A beta sheet offers a helical binder a broad surface on which greasy side chains lie next to polar ones. The chemical problem is to cover the first kind without stranding the second. The target here is a cupin type-2 domain-containing protein, and the starting binder has 75 residues, with two helices joined by a loop. All structures and binding outcomes below are computer predictions, and none is measured.

Target sequence: MNFRIAITALGSAALLAWAAPSLADGLGDKITPNFEQNIPNIPGKSLVAVEVDYPPGGTSLPHVHAKSAFIYAYVVSGSIESKVNNGESRIYKAGQSWSEPPGSSHPVSRNASKTKPAKLLAIFVVDTDDKELTTFK

Starting binder: QTFEELMQKITNFPKKLREENFADYDDDSDEPYGSPAYKKREAEEQEMMREIIQAFFQFLQEMAEEEKKKKKKKQ

Modelled complex:
Amino acid sequence: MNFRIAITALGSAALLAWAAPSLADGLGDKITPNFEQNIPNIPGKSLVAVEVDYPPGGTSLPHVHAKSAFIYAYVVSGSIESKVNNGESRIYKAGQSWSEPPGSSHPVSRNASKTKPAKLLAIFVVDTDDKELTTFK
Amino acid sequence: QTFEELMQKITNFPKKLREENFADYDDDSDEPYGSPAYKKREAEEQEMMREIIQAFFQFLQEMAEEEKKKKKKKQ
């Protein structure tokens, strides 16, 4: 099922009520908004932070980030397997991080454990008027 | 000094923060939902995330101010 992003056309609602549909294997991620502010002395840019919670075995859908979005991702707890663009798939443990250049494709993002949960902090530096932070494919 | 080099400097902060302020944080916990240990862990995670976010926010603002000062000095 291709969940159309028509509901993300709600502008800032995409930041407040991010809700992914049920995933094919019944395991997914939970995305919770954490922080959003315009950067006062960098006109047109905002810092947006979201918390991503993966249940054991949880998987994000393949997605592409907004063309303007630079992303810093930090593993708060557990371990996460991540592949950005055509790079290598890597497993990041708690305390480790990676970055994603603007407009990155994220074909693999999932909990590396089938028995323990994982939590990721994702920080976006993005154009304030770029309301669709991610597009699922 | 490139954006990537500046970001490297700020990203070492989360490691130092974890080692100095959250040394007893158990990142391999499987505590039952709602238990006292679970709530303590959740609170520590929220504080850690808040500190990291604020450090990034402050860093970006400082970088922007440094850029403005460079432009004024290039006269």
């Amino acid at each position: 099922m291709n969940f159309r992003i028509a509901i993300t056309a709600l502008g800032s609602a995409a930041l407040l009520a991010w809700a992914a549909p049920s995933l094919a294997d019944g395991l997914g991620d939970k995305i919770t908004p954490n922080f959003e502010q315009n950067i006062p002395n960098i006109p047109g840019k905002s810092l947006v932070a979201v918390e991503v919670d993966y249940p054991p075995g949880g998987t994000s859908l393949p997605h592409v980030h907004a063309k303007s979005a630079f992303i810093y991702a930090y593993v708060v707890s557990g371990s996460i397997e991540s592949k950005v663009n055509n790079g290598e798939s890597r497993i990041y443990k708690a305390g480790q991080s990676w970055s994603e250049p603007p407009g990155s494709s994220h074909p693999v993002s999932r909990n590396a454990s089938k028995t323990k949960p994982a939590k990721l902090l994702a920080i976006f530096v993005v154009d304030t008027d770029d309301k669709e932070l991610t597009t699922f494919k | 000094q490139t954006f990537e080099e500046l970001m490297q400097k700020i990203t070492n902060f989360p490691k130092k923060l974890r080692e100095e302020n959250f040394a007893d944080y158990d990142d391999d916990s499987d505590e039952p939902y709602g238990s006292p240990a679970y709530k303590k862990r959740e609170a520590e995670e929220q504080e850690m995330m808040r500190e990291i976010i604020q450090a990034f926010f402050q860093f970006l603002q400082e970088m922007a101010e440094e850029e403005k000062k460079k432009k004024k000095k290039k006269q």

Each design modifies the current lead, initially the starting binder, and is compared with it. Target residues are labelled as such; all others belong to the binder.

## Design 1

R18K+M49R leaves predicted binding about the same. In helix 1, Arg18 hydrogen-bonds to the backbone of target Val76, whereas Lys18 finds no stable partner. In helix 2, Arg49 keeps most of the methionine's packing and adds a salt bridge to target Glu51 and a hydrogen bond to target Asn34. Gains and losses may cancel, and neither substitution is kept.

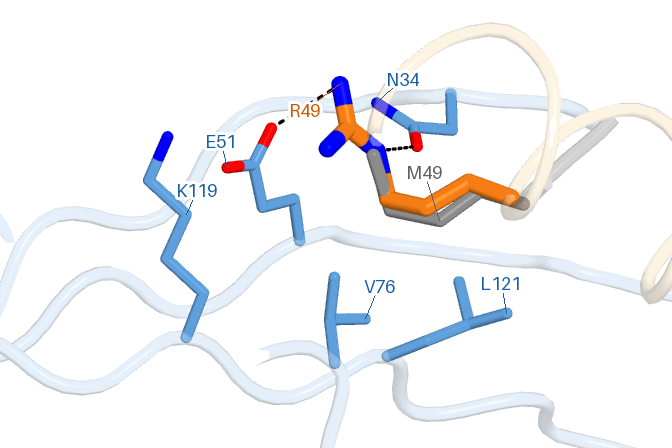
M49R near target Asn34, Glu51, Val76, Lys119 and Leu121, with the old side chain gray, the new one orange and the target blue. The close-ups each come from a single predicted structure, whose polar contacts are dashed; some don't hold up in repeat predictions, and the text doesn't count them.

## Design 2

With F3L+D27N, predicted binding is essentially unchanged. Leu3 rests on target Phe70 as Phe3 does. In the loop, Asn27 retains contact with target Ala94, reaches target Ser77 and hydrogen-bonds to the backbone of target Gly78, while Glu45 loses its salt bridge to target Lys119. The current lead stays.

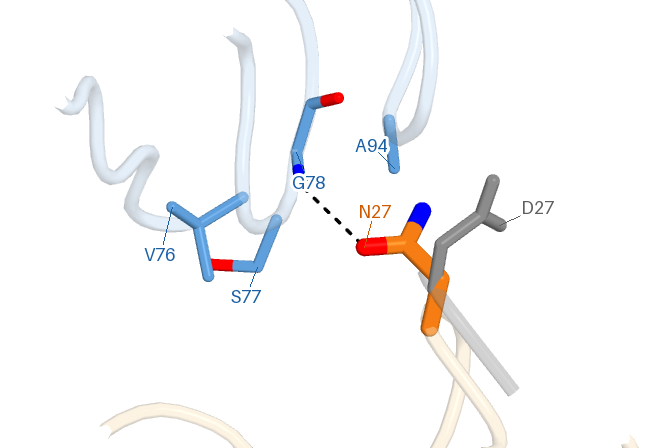
D27N beside target Val76, Ser77, Gly78 and Ala94.

## Design 3

F3M+I52L makes no appreciable difference to predicted binding. Met3 lets go of target Phe70, and Leu52 covers target Tyr74 and Leu121 just as its isomer does. The Phe70 contact appears dispensable in this pose, and the starting binder remains the current lead.

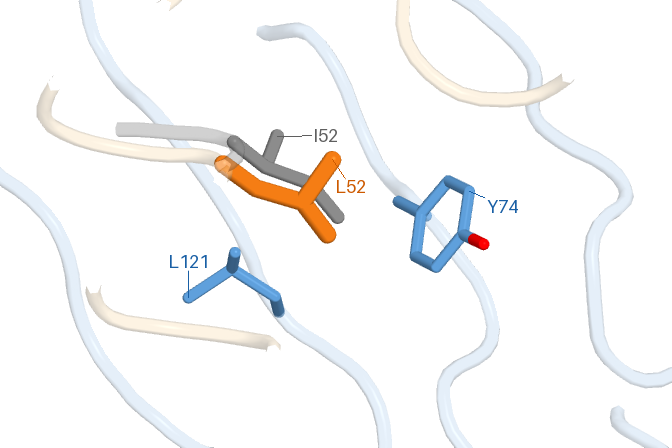
I52L with target Tyr74 and Leu121, the old binder superimposed on the new pose.

## Design 4

Predicted binding is far weaker with M49R+L60P, and no reliable pose emerges. Since Arg49 is tolerated in design 1, suspicion falls on Pro60. Leu60 only grazes the target, but proline lacks the backbone NH that a helix needs and probably disrupts helix 2.

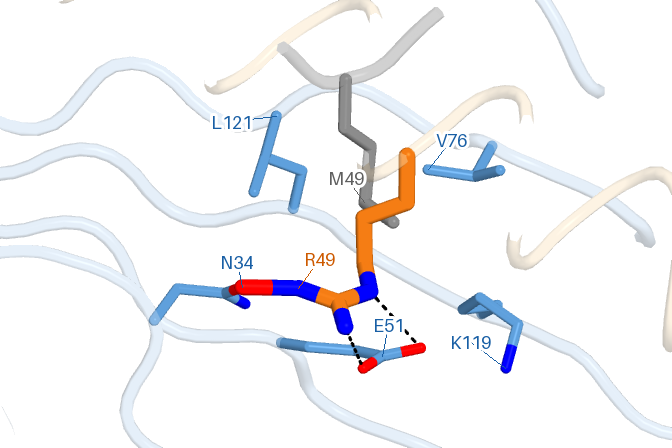
M49R with target Asn34, Glu51, Val76, Lys119 and Leu121.

## Design 5

I10A+P14A gives far stronger predicted binding. Ile10 has no lasting target contact, but Ala10 sits against target Tyr72, and Ala14 takes over the proline's contact with target Tyr74. Met7 now reaches target Tyr72 and Trp98, and the Thr11 backbone hydrogen-bonds to that tyrosine.

Small, helix-favoring alanines plausibly let helix 1 settle closer to the sheet, though their separate contributions are unknown. This becomes the current lead.

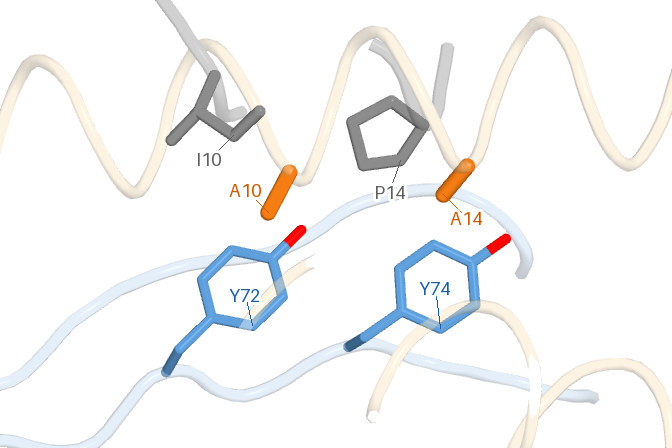
P14A and I10A against target Tyr72 and Tyr74.

## Design 6

T11F+L60F weakens predicted binding. Thr11 hydrogen-bonds to target Tyr72 and Ser97; Phe11 touches both but loses those bonds. Phe60 trades the leucine's contact with target Ile39 for one with target Phe70. Lost polar pairing is a plausible cause, although the extra bulk at either position could contribute.

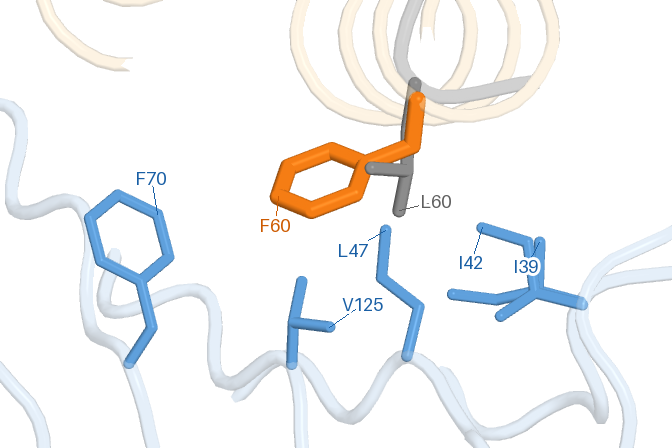
L60F among target Ile39, Ile42, Leu47, Phe70 and Val125.

## Design 7

For A14G+Q46L, predicted binding is far weaker. Glycine removes the methyl group lying on target Tyr74 and tends to loosen a helix, while Leu46 cannot reproduce the glutamine's hydrogen bond to target Glu51. Met7 and Ala10 also leave target Tyr72, so both helices seem affected.

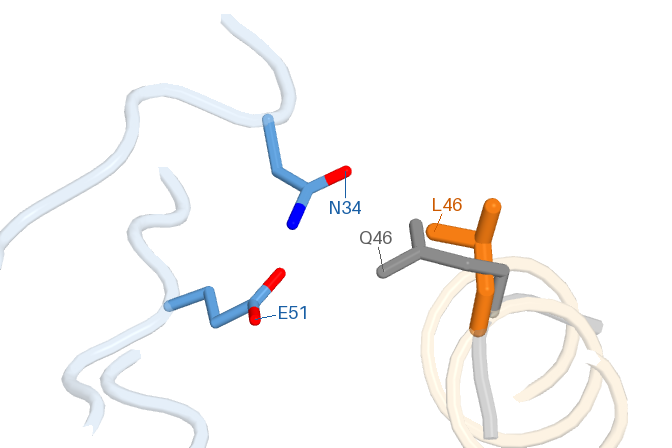
Q46L near target Asn34 and Glu51.

## Design 8

E47H+F57Y yields weaker predicted binding. Position 47 has no persistent target contact before or after. Tyr57 preserves the phenylalanine's packing on target Phe35, Ile39, Pro40 and Leu47 and adds a hydrogen bond to the backbone of target Asn38. These local contacts do not explain the decline, though Met7 and Ala10 again lose target Tyr72.

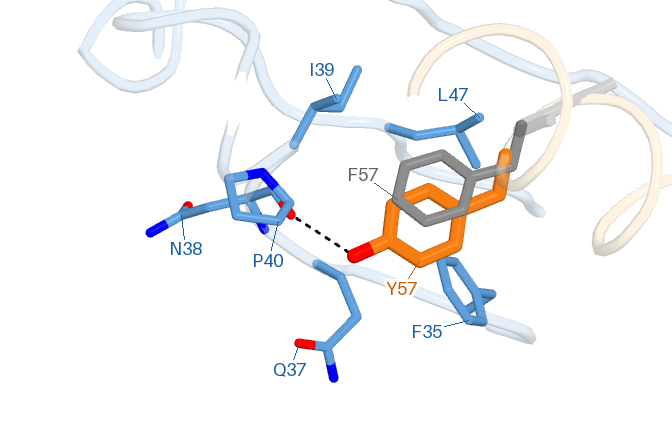
F57Y with target Phe35, Gln37, Asn38, Ile39, Pro40 and Leu47.

## Design 9

Binding is predicted to be weaker with R18V+Y25F. In the current lead, Arg18 hydrogen-bonds to target Tyr74 and the backbone of target Val76; the short, nonpolar valine merely leans on Tyr74. Loop position 25 only skims the target with either ring, making position 18 the likelier cause.

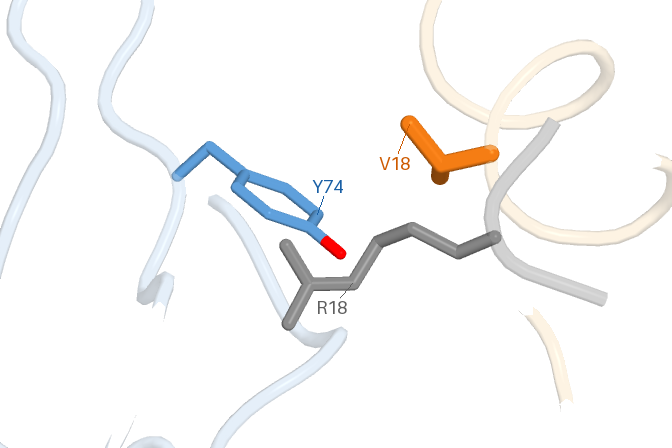
R18V beside target Tyr74, the old binder superimposed on the new pose.

## Design 10

D27Y+R50G also weakens predicted binding. Asp27 lies against target Ser77 and Ala94, whereas the larger tyrosine shifts to target Ala94 and Gly95. Neither residue at position 50 engages the target, but glycine may destabilize helix 2. Met7 and Ala10 lose target Tyr72 here too.

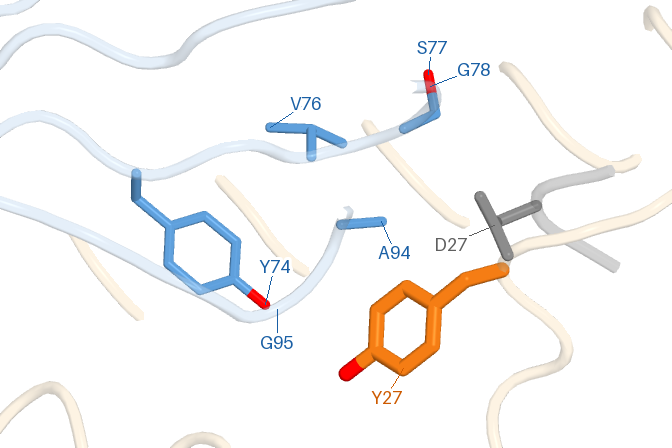
D27Y with target Tyr74, Val76, Ser77, Gly78, Ala94 and Gly95.

## Design 11

N21I+Q46K results in weaker predicted binding. Lys46 replaces the hydrogen bond to target Glu51 with a salt bridge, and position 21 stays out of steady contact. An exposed charge pair may gain little over solvation by water. Met7 and Ala10 again slip off target Tyr72, a recurring change that the local contacts leave unexplained.

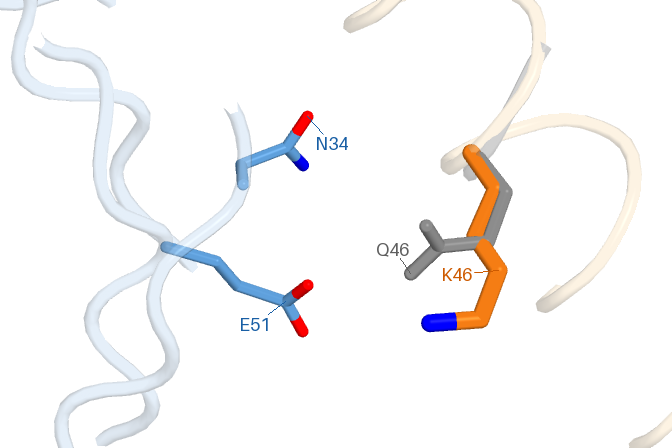
Q46K near target Asn34 and Glu51.

## Design 12

With F3Y+R18P, predicted binding is weaker. Tyr3 touches target Lys45 in place of target Phe70 and Pro102. Pro18 rests on target Tyr74 but, like valine, forfeits the arginine's hydrogen bonds, and it may also distort helix 1. Design 5 remains the current lead.

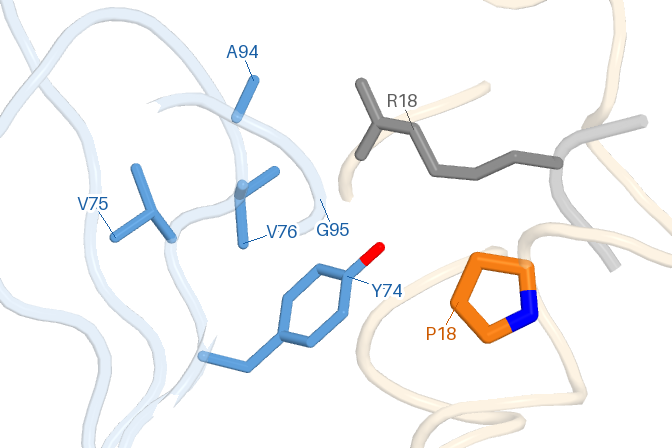
R18P with target Tyr74, Val75, Val76, Ala94 and Gly95.

## Design 13

M7A+D30Q strengthens predicted binding. Ala7 keeps contact with target Tyr72 while giving up the methionine's contacts with target Trp98 and Ser99. In the loop, Gln30 lies against target Lys116 and Pro117, where Asp30 has no steady partner. A closer fit of helix 1, the new loop contact or both could be responsible. Both substitutions join the current lead.

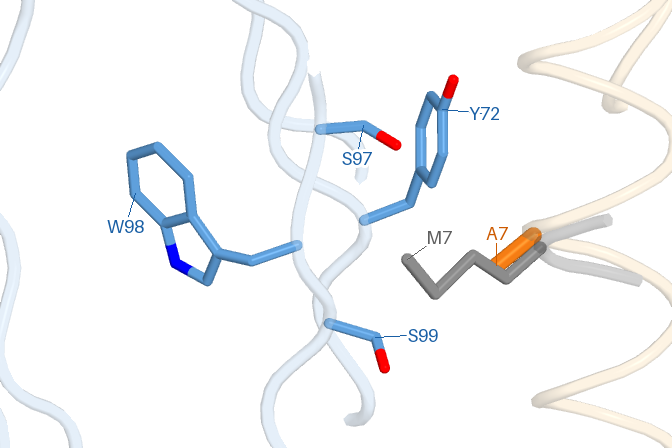
M7A with target Tyr72, Ser97, Trp98 and Ser99.

## Design 14

Predicted binding holds about level with F3Y+I53T. Tyr3 matches the phenylalanine's packing on target Phe70 and Val125. The smaller, more polar Thr53 keeps target Phe35 and Ala49 but loses target Asn34, Leu121 and Ile123. Neighboring hydrophobic residues may cover enough of the sheet to absorb the loss. The current lead is unchanged.

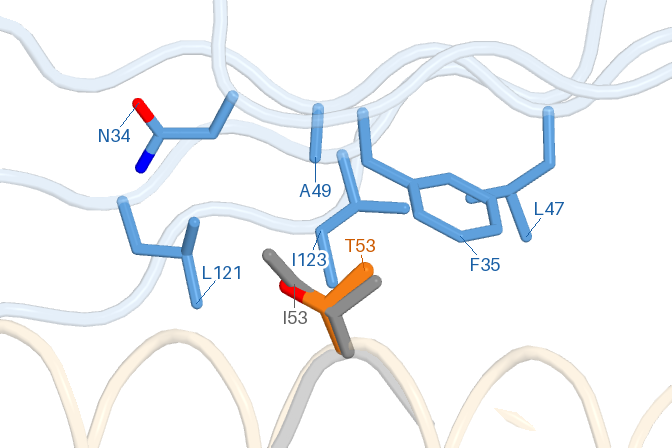
I53T among target Asn34, Phe35, Leu47, Ala49, Leu121 and Ile123.

## Design 15

F3Y+M48L makes predicted binding weaker. Tyr3 again preserves the contacts of Phe3, and Leu48, like methionine, only brushes target Val76. Gln30 loses target Pro117. Comparison with design 14 hints at Leu48, but the contacts offer no clear mechanism.

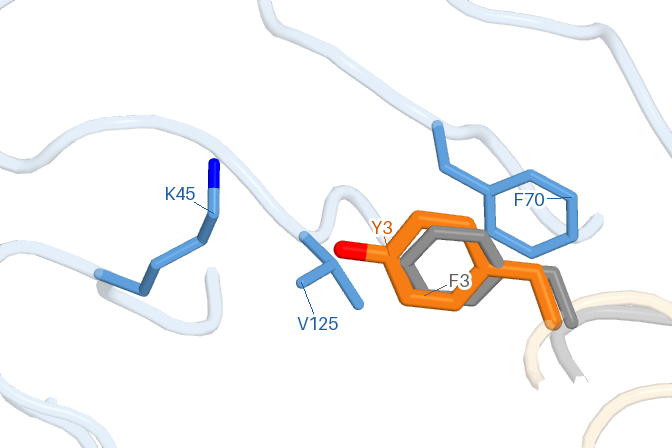
F3Y near target Lys45, Phe70 and Val125.

## Design 16

A10W+K68S leaves predicted binding far weaker. Trp10 still touches target Tyr72, but its large ring probably pries open a space suited to alanine. Ser68 loses the lysine's hydrogen bond to the backbone of target Asn41, and Ile53 and Phe56 shed some packing. The two substitutions cannot be judged separately.

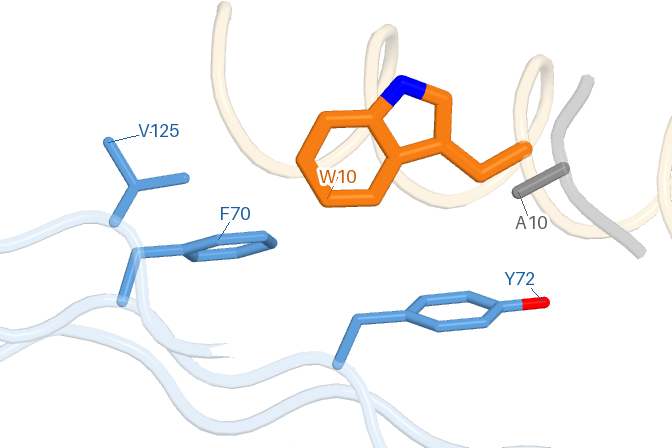
A10W with target Phe70, Tyr72 and Val125.

## Design 17

Predicted binding is far weaker for R18I+D27Y. Ile18 touches target Tyr74 but loses the arginine's hydrogen bonds. Tyr27 supplies its own bond to that tyrosine while leaving target Ser77. Ala7 and Ala10 come off target Tyr72, and Phe3 off target Phe70, suggesting that helix 1 is displaced.

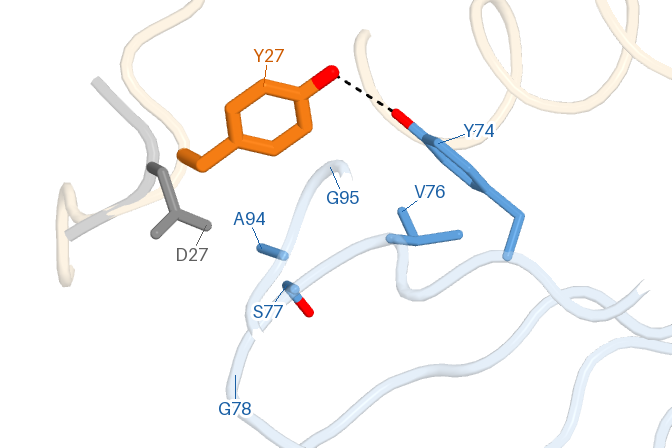
D27Y with target Tyr74, Val76, Ser77, Gly78, Ala94 and Gly95.

## What the predictions favor

Design 13 is the best overall, carrying M7A+I10A+P14A+D30Q. Its modelled interface is confident, and its predicted binding is far stronger than that of the starting binder.

Final binder: QTFEELAQKATNFAKKLREENFADYDDDSQEPYGSPAYKKREAEEQEMMREIIQAFFQFLQEMAEEEKKKKKKKQ

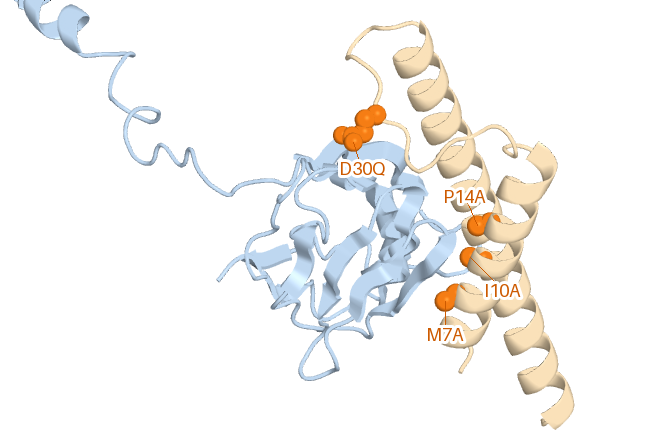
The final complex, with the target pale blue, the binder pale orange and the side chains that differ from the start shown as orange spheres.

On helix 1, the predictions favor small side chains facing target Tyr72 and Tyr74: alanine at 7, 10 and 14, with Thr11 hydrogen-bonding to target Tyr72 and Ser97. Position 18 appears to need a long polar side chain. Arginine reaches the target backbone, and lysine is tolerated in the starting binder, while every design with valine, isoleucine or proline there has weaker predicted binding. Position 3 is more permissive.

Helix 2 supplies the broad hydrophobic cover through Met49, Ile52, Ile53, Phe56, Phe57 and Leu60, with some latitude at 49, 52 and 53. Polar residues line the edges: Glu45 pairs with target Lys119, Gln46 with target Glu51, and Gln61, Glu65 and Lys68 with target Asn41. In the loop, Asp28 forms a salt bridge to target Lys116 beside Gln30.

Because substitutions come in pairs, the cautions are inferences. The predictions argue against bulky rings at 10, 11 and 27, against introducing proline or glycine into the helices, and against trading polar anchors for greasy side chains. An added hydrogen bond or salt bridge is no guarantee of improvement, especially when helix 1 loses its close fit against target Tyr72.